# Fitting a minibinder to 6-pyruvoyl-tetrahydropterin synthase

How does a helical protein grip a surface where charged side chains lie beside a tryptophan and a leucine? Charged groups need partners to replace the water they give up, while nonpolar groups favor burial. This site on 6-pyruvoyl-tetrahydropterin synthase from Methanopyri presents both problems to a 91-residue minibinder.

Target sequence: MPRVYLDGRELGLRFSACHVIPGHGKCGRLHGHTYHVSVELLGERTEPHGFVYDFDELKSTVRELIKPLDHRVLLPTESELFEIEESGNEITVRLSDGKRYVFPREDVVLIPTRSLSAEDLAEYLADELERRLAGDNLKELRVRVDEGWGQGAEVVRRLD

Starting binder: SNENFVKYSNEEKEAILEEVYDMQDAVEDGELSEAQRKAIAASAAKVLDRIVKDEALKQYYKDEAVQGIMSGKKSAQLDILELIARLIIEN

The predicted pose of the binder on its target:
């Protein structure tokens, strides 16, 4: 059973975003990363071309998913450490350590995670890809989120 | 290491890769005009000037890049830009 893949760094499947992880050293300050997203699919070959999944379709799906995250502030809606209030065209964030941020609404993307670690982003992207990928031939989805060179997180999902 | 290529730190590679990524994004976003193809071909050639040391190999890659990008075929344009990204990553 073939495994097909997209290498996010070679293909430019990336987004630059900033976040804060309260109480975690330097990451407790607002800062940014460029994330690269790599994807693998395990599945049976389909007719008429014998593809597990069309590469152009997979690339487009990943790009559509990550493009809204690019050049944004990411905030975790499921965090007990973040109090997020939307008012008018602004989003006010209060952290458990007493810090306060105010962002234009358009600069922010709310992510339904408990934090914004590489692990949380990989989980989020895997959830979104699982909903978007169609095919009863697919058995497994792997999503890797690289947070710079040589480090990142990978999530594996069963699709069958 | 490969003596035909300039050695960059990972931080320097990231900066150069962002230039290549911007070109990939432009190709992915829609069909390029002739003016856009010329601009991207020129930018790709400049990246190759910065990453390839050997003059014969440099000219070879630059000629291939111009030909591929000016072809008007998205697949050929992306193939060239992906090759350039791989050259940066691997060297």
């Amino acid at each position: 059973m073939p495994r097909v893949y997209l290498d996010g760094r070679e293909l430019g499947l990336r987004f630059s975003a900033c976040h804060v992880i309260p109480g975690h050293g330097k990451c407790g300050r607002l800062h940014g990363h460029t994330y690269h997203v790599s994807v693998e699919l395990l599945g049976e070959r389909t007719e008429p071309h014998g593809f597990v999944y069309d590469f152009d379709e997979l690339k487009s799906t990943v790009r559509e998913l990550i493009k809204p995250l690019d050049h944004r502030v990411l905030l975790p809606t499921e965090s007990e450490l973040f109090e997020i209030e939307e008012s008018g065209n602004e989003i006010t964030v209060r952290l458990s350590d007493g810090k306060r941020y105010v962002f234009p609404r358009e600069d922010v993307v709310l992510i339904p995670t408990r934090s914004l670690s590489a692990e949380d982003l990989a989980e989020y992207l895997a959830d979104e890809l699982e909903r978007r990928l169609a095919g009863d031939n697919l058995k497994e989805l792997r999503v890797r989120v690289d947070e710079g060179w040589g480090q990142g997180a990978e999530v594996v999902r069963r699709l069958d | 290491s490969n003596e035909n290529f300039v050695k960059y730190s990972n931080e320097e590679k990231e900066a150069i890769l962002e230039e290549v990524y911007d070109m990939q994004d432009a190709v992915e976003d829609g069909e390029l005009s002739e003016a856009q193809r010329k601009a991207i071909a020129a930018s790709a050639a400049k990246v190759l000037d910065r990453i390839v040391k050997d003059e014969a190999l440099k000219q070879y890659y630059k000629d291939e890049a111009v030909q591929g990008i000016m072809s008007g075929k998205k697949s050929a344009q992306l193939d060239i830009l992906e090759l350039i990204a791989r050259l940066i990553i691997e060297n």

Binder helix 1 runs from the target's loop residue W149, past strand residues R14 and H36, to R63 and K67. Binder helix 4 lies against target R9, E10, L11, K59 and W149.

All structures and binding changes here are computed predictions, not measurements. Each design is compared with the parent, the best design so far.

## Design 1: N10Y

The thing to know about N10Y is that it weakens the predicted interaction with the target. In the parent, N10 of helix 1 rests against target W149. Tyrosine could in principle stack on tryptophan, but the variant has no reliably modelled position on the target. The starting binder remains the parent.

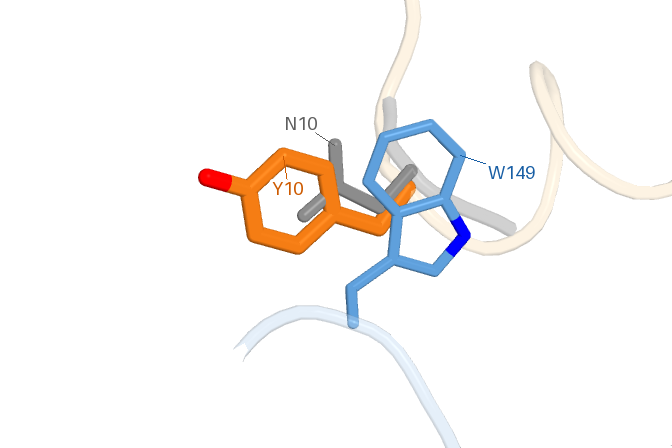
N10Y beside target W149, with the old side chain in gray, the new one in orange and the target in blue. Dashes in these pictures mark polar contacts in a single prediction; a bond that most other predictions lack is treated as absent in the text.

## Design 2: L17Q

With L17Q, predicted binding weakens sharply. Binder L17, two turns along from N10, also lies against target W149. The variant's placement is uncertain, but a polar amide is plausibly a poor substitute for leucine's hydrocarbon against an indole ring.

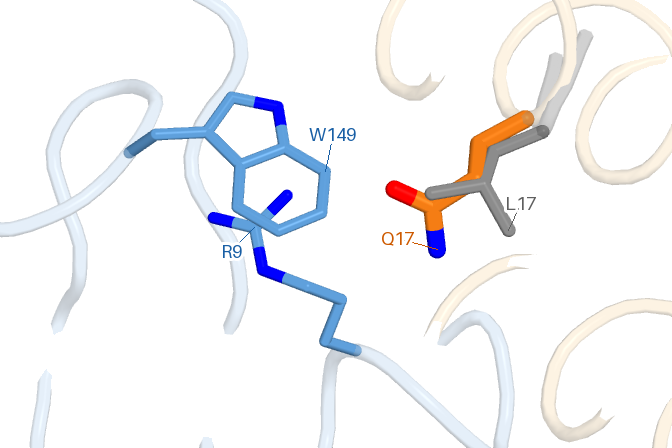
L17Q with target R9 and W149.

## Design 3: E18L

In the E18L variant, modelled recognition of the target is much poorer. Binder E18, on helix 1, forms a salt bridge with target R14 that leucine cannot make. The lost charge may be responsible, although no dependable structure emerges to confirm this.

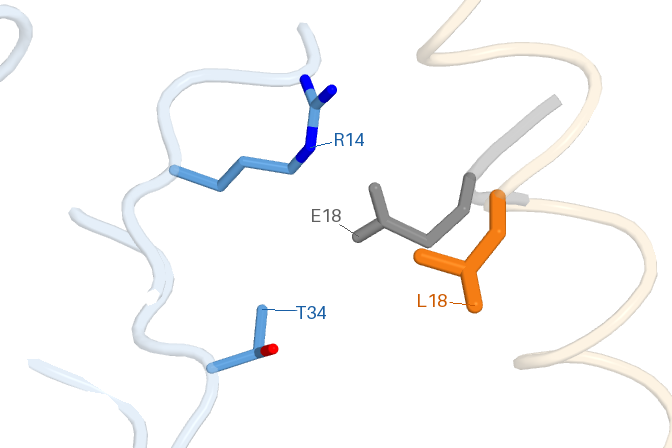
E18L with target R14 and T34.

## Design 4: Y21L

Given Y21L, affinity for the target is expected to fall steeply. In helix 1, the Y21 ring nestles against target R9, G12, R14 and H36, and the residue hydrogen-bonds to H36 and the R9 backbone. Leucine's contacts are unresolved, but it lacks both the flat ring and the hydroxyl that appear to suit this niche.

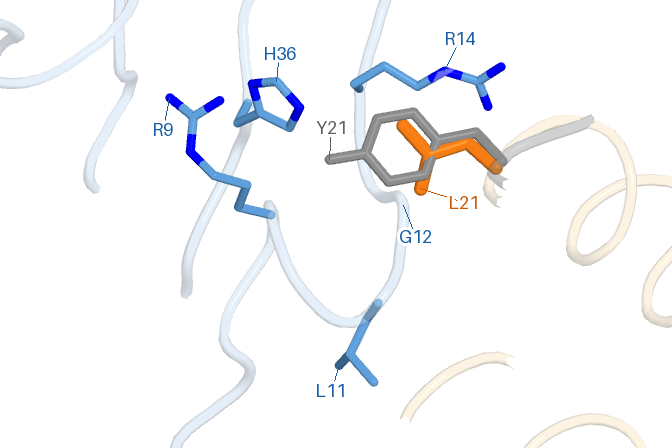
Y21L overlaid on the parent's pose, with target R9, L11, G12, R14 and H36.

## Design 5: E18A/D29N

The main point about E18A/D29N is that it greatly weakens the computed interaction. In the parent, these helix 1 carboxylates pair with target R14 and K67, respectively. Both charges disappear, and the binder has no convincing placement. Because the mutations come together, their shares of the loss are unknown.

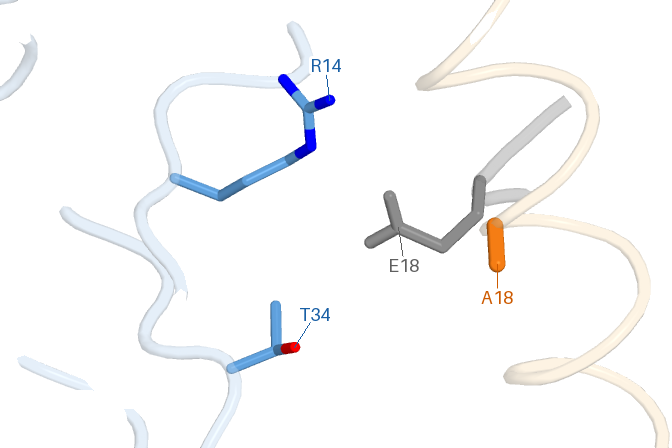
E18A with target R14 and T34.

## Design 6: E14Y

With E14Y, modelled binding becomes far weaker. Binder E14, on helix 1, hydrogen-bonds to target W149. A bulky phenol may be unable to take the carboxylate's place, though the variant's structure is too uncertain to show this.

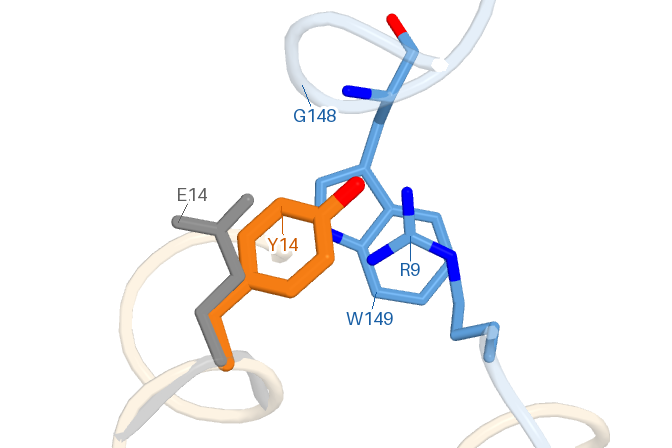
E14Y overlaid on the parent's pose, with target R9, G148 and W149.

## Design 7: N10G

In the N10G variant, predicted recognition is poorer. Glycine removes the side chain that touches target W149, and its flexibility tends to destabilize helices. Either effect could contribute, and there is no trustworthy complex to distinguish them.

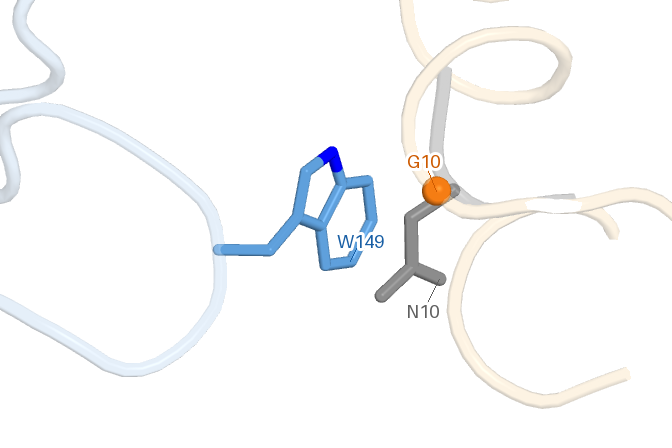
N10G with target W149.

## Design 8: K13Y

After K13Y, affinity is expected to decrease greatly. Binder K13, on helix 1, leans against target W149. Lysine's flexible hydrocarbon stem can settle along an aromatic ring, a fit that rigid tyrosine may not reproduce. Where the tyrosine sits remains unclear.

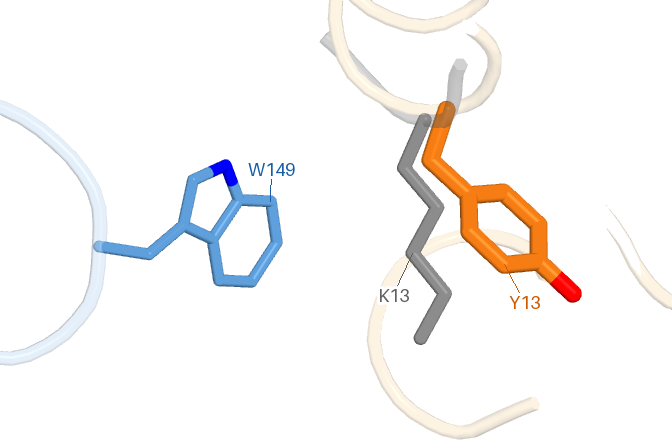
K13Y overlaid on the parent's pose, with target W149.

## Design 9: L17E

What matters about L17E is that it severely weakens the predicted interaction. A charged group replaces the leucine beside target W149, leaving no well-defined complex. Since neutral glutamine also fares badly, the loss of nonpolar contact is a likelier explanation than charge alone.

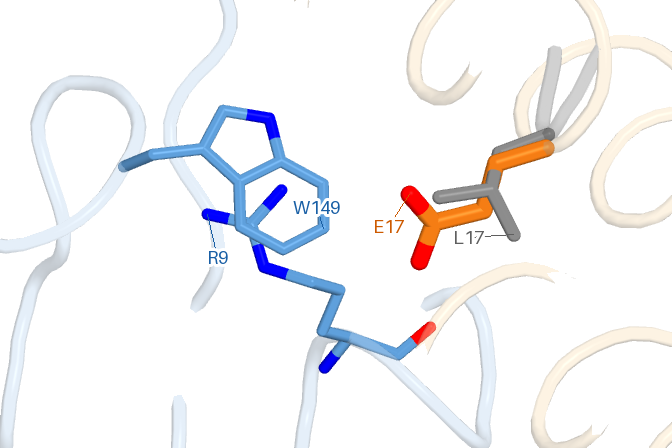
L17E overlaid on the parent's pose, with target R9 and W149.

## Design 10: Y21D/E82Q

With Y21D/E82Q, computed binding drops sharply. Aspartate lacks the ring and reach with which binder Y21 engages target R9, G12, R14 and H36. On helix 4, E82 touches target L11 and forms a salt bridge with K59, which glutamine cannot retain. The new contacts are undetermined, but Y21L suggests that losing the tyrosine could be enough.

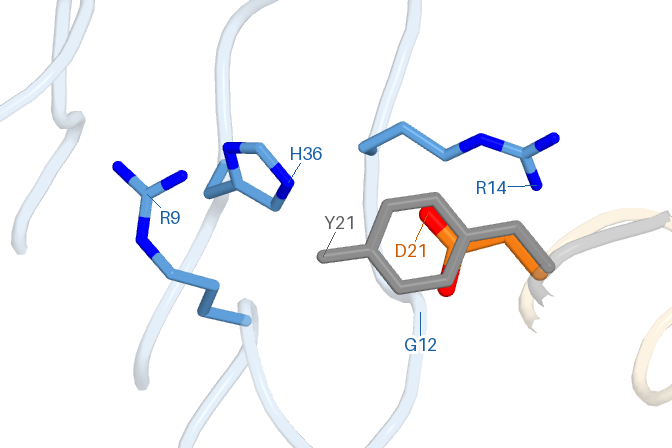
Y21D overlaid on the parent's pose, with target R9, G12, R14 and H36.

## Design 11: D22E/R86L

In the D22E/R86L variant, modelled recognition is poorer. D22E lengthens a helix 1 carboxylate paired with target R14. R86L removes a helix 4 charge paired with target E10, perhaps leaving the repulsion between E10 and binder E90 uncompensated. The variant cannot be placed with confidence, and neither mutation can be singled out.

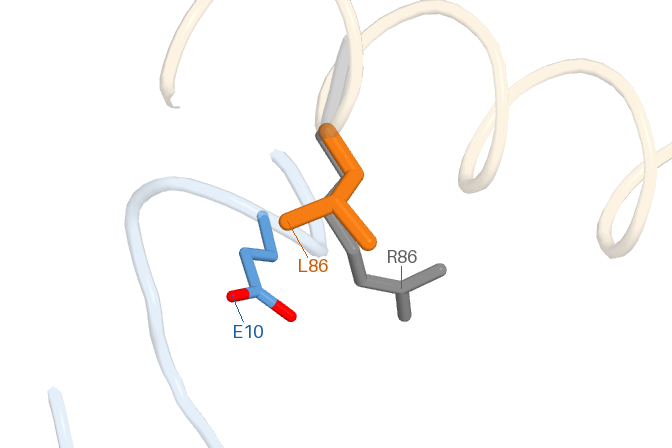
R86L with target E10.

## Design 12: N10L

In the event of N10L, predicted affinity decreases. Leucine offers target W149 a nonpolar neighbor close to asparagine in size, yet no reliable arrangement results. Aromatic, minimal and aliphatic replacements all trail asparagine, for reasons the contacts do not reveal. The parent is still the starting binder.

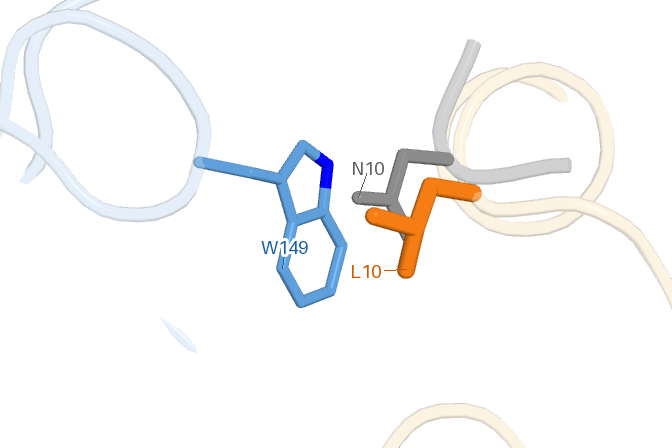
N10L with target W149.

## Design 13: E82Y

The thing to know about E82Y is that it strengthens the predicted interaction. On helix 4, tyrosine keeps the contact with target L11 and replaces the salt bridge to K59 with a hydrogen bond. Its ring plausibly suits leucine better than a carboxylate does, while its hydroxyl accommodates the lysine.

Nearby, binder E28 switches its salt bridge from target R63 to K59, binder D29 pairs with R63, and binder A85 loses contact with target E10. This rearrangement may also contribute. E82Y is carried forward.

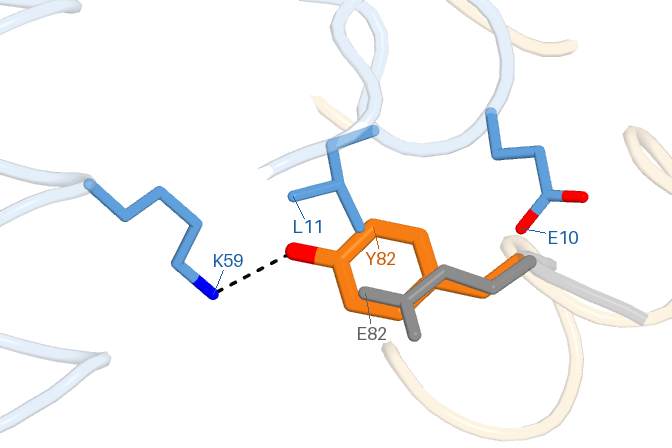
E82Y with target E10, L11 and K59.

## Design 14: E28F/E55P

With E28F/E55P, predicted binding improves. In the parent, E28 of helix 1 pairs with target K59 and touches R63. F28 instead lies across K59, S60 and R63 on the target helix, where the stems of lysine and arginine offer nonpolar surface. Binder A85 regains contact with target E10, while binder Y82 loses its hydrogen bond to K59.

Position 55, in binder helix 3, makes no persistent target contact before or after. The contacts therefore point toward F28, but an indirect effect of proline cannot be excluded. Both mutations join the parent.

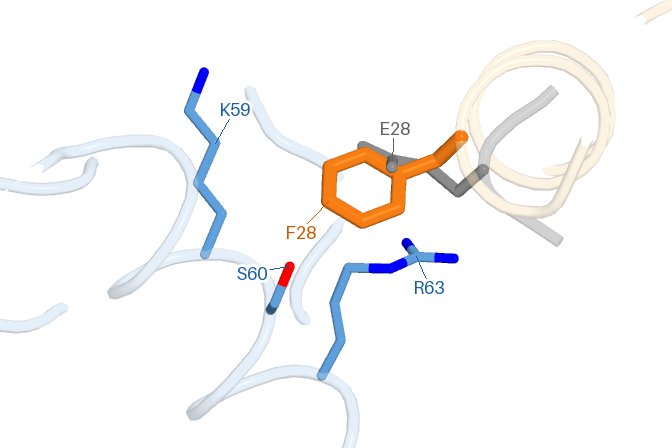
E28F with target K59, S60 and R63.

## Design 15: E14D

In the E14D variant, computed recognition is better. In the current parent, E14 hydrogen-bonds to target W149 and also forms a salt bridge with R9. Aspartate, one methylene shorter, gives up that bridge, keeps the hydrogen bond and settles against the tryptophan.

Binder E18 loses its bridge to target R14, and binder Y21 no longer presses on target H36, though their hydrogen bond persists. A closer fit at W149 presumably outweighs these losses. E14D is retained.

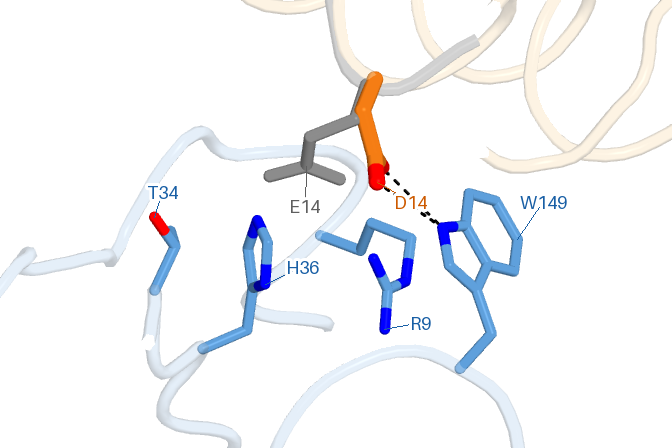
E14D with target R9, T34, H36 and W149.

## Design 16: Y21A/Y82N

Given Y21A/Y82N, affinity is expected to fall greatly. Binder A21 touches only target R14, forfeiting the tyrosine's hydrogen bonds and its other packing, while N82 merely grazes target E10 and L11. Binder Q24 also loses its hydrogen bond to the target G12 backbone, and D25 its bridge to R14.

New contacts from binder D14 and L17 to target R9, and from binder D29 to target K67, do not compensate. Removing both rings probably loosens the interface, though their effects cannot be separated. The parent stands.

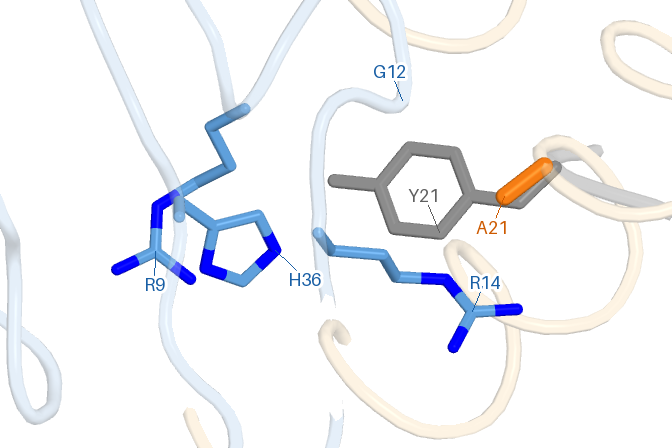
Y21A with target R9, G12, R14 and H36.

## Design 17: L17N/D25N

The main point about L17N/D25N is that it greatly weakens the modelled interaction. L17N makes the neighbor of target W149 polar, while D25N neutralizes a helix 1 carboxylate that bridges target R14 and R63. No credible binding geometry emerges. Earlier polar mutations at position 17 are costly alone, so the effect of D25N remains unknown. Neither mutation is kept.

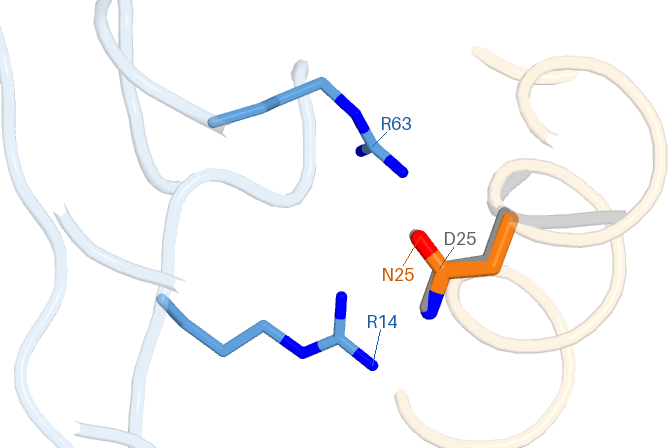
D25N overlaid on the parent's pose, with target R14 and R63.

## The resulting binder: E14D/E28F/E55P/E82Y

Design 15 is the best overall, with a confidently modelled interface and far better predicted binding than the starting binder.

Final sequence: SNENFVKYSNEEKDAILEEVYDMQDAVFDGELSEAQRKAIAASAAKVLDRIVKDPALKQYYKDEAVQGIMSGKKSAQLDILYLIARLIIEN

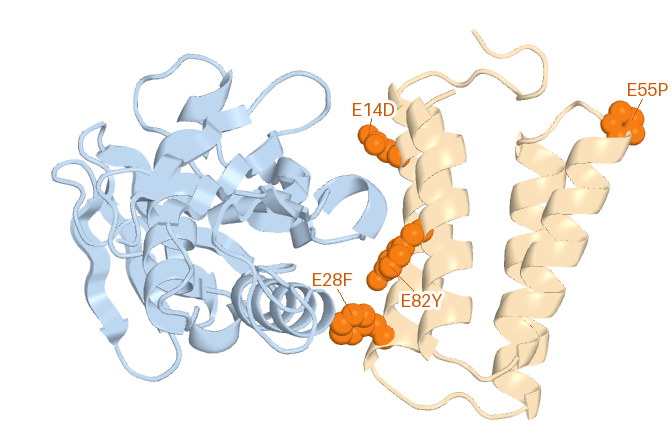
The final complex, with the target in pale blue, the binder in pale orange and the side chains changed by E14D/E28F/E55P/E82Y as orange spheres.

## What this target wants from a binder

The predictions favor an interface carried mainly by binder helix 1. Around target W149, they prefer asparagine at binder position 10, lysine at 13, a short carboxylate at 14 and nonpolar leucine at 17. Tyrosine at 21 combines ring packing with hydrogen bonds to target H36 and the R9 backbone. Farther along, binder Q24 bonds to the target backbone, D25 pairs with target R14 and R63, and D29 with R63.

Aromatic residues are favored at binder position 82, against target L11, and apparently at 28, across the K59 to R63 stretch, although F28 is tested only alongside P55. Binder R86 and I89 complete the helix 4 contact around target E10.

The predictions argue against replacing Y21, making position 17 polar, or putting tyrosine at 10, 13 or 14. They also disfavor a nonpolar residue at 18, even though the E18 salt bridge is absent from the best design. An aromatic target residue does not automatically call for an aromatic partner, and a salt bridge can be worth trading for closer packing.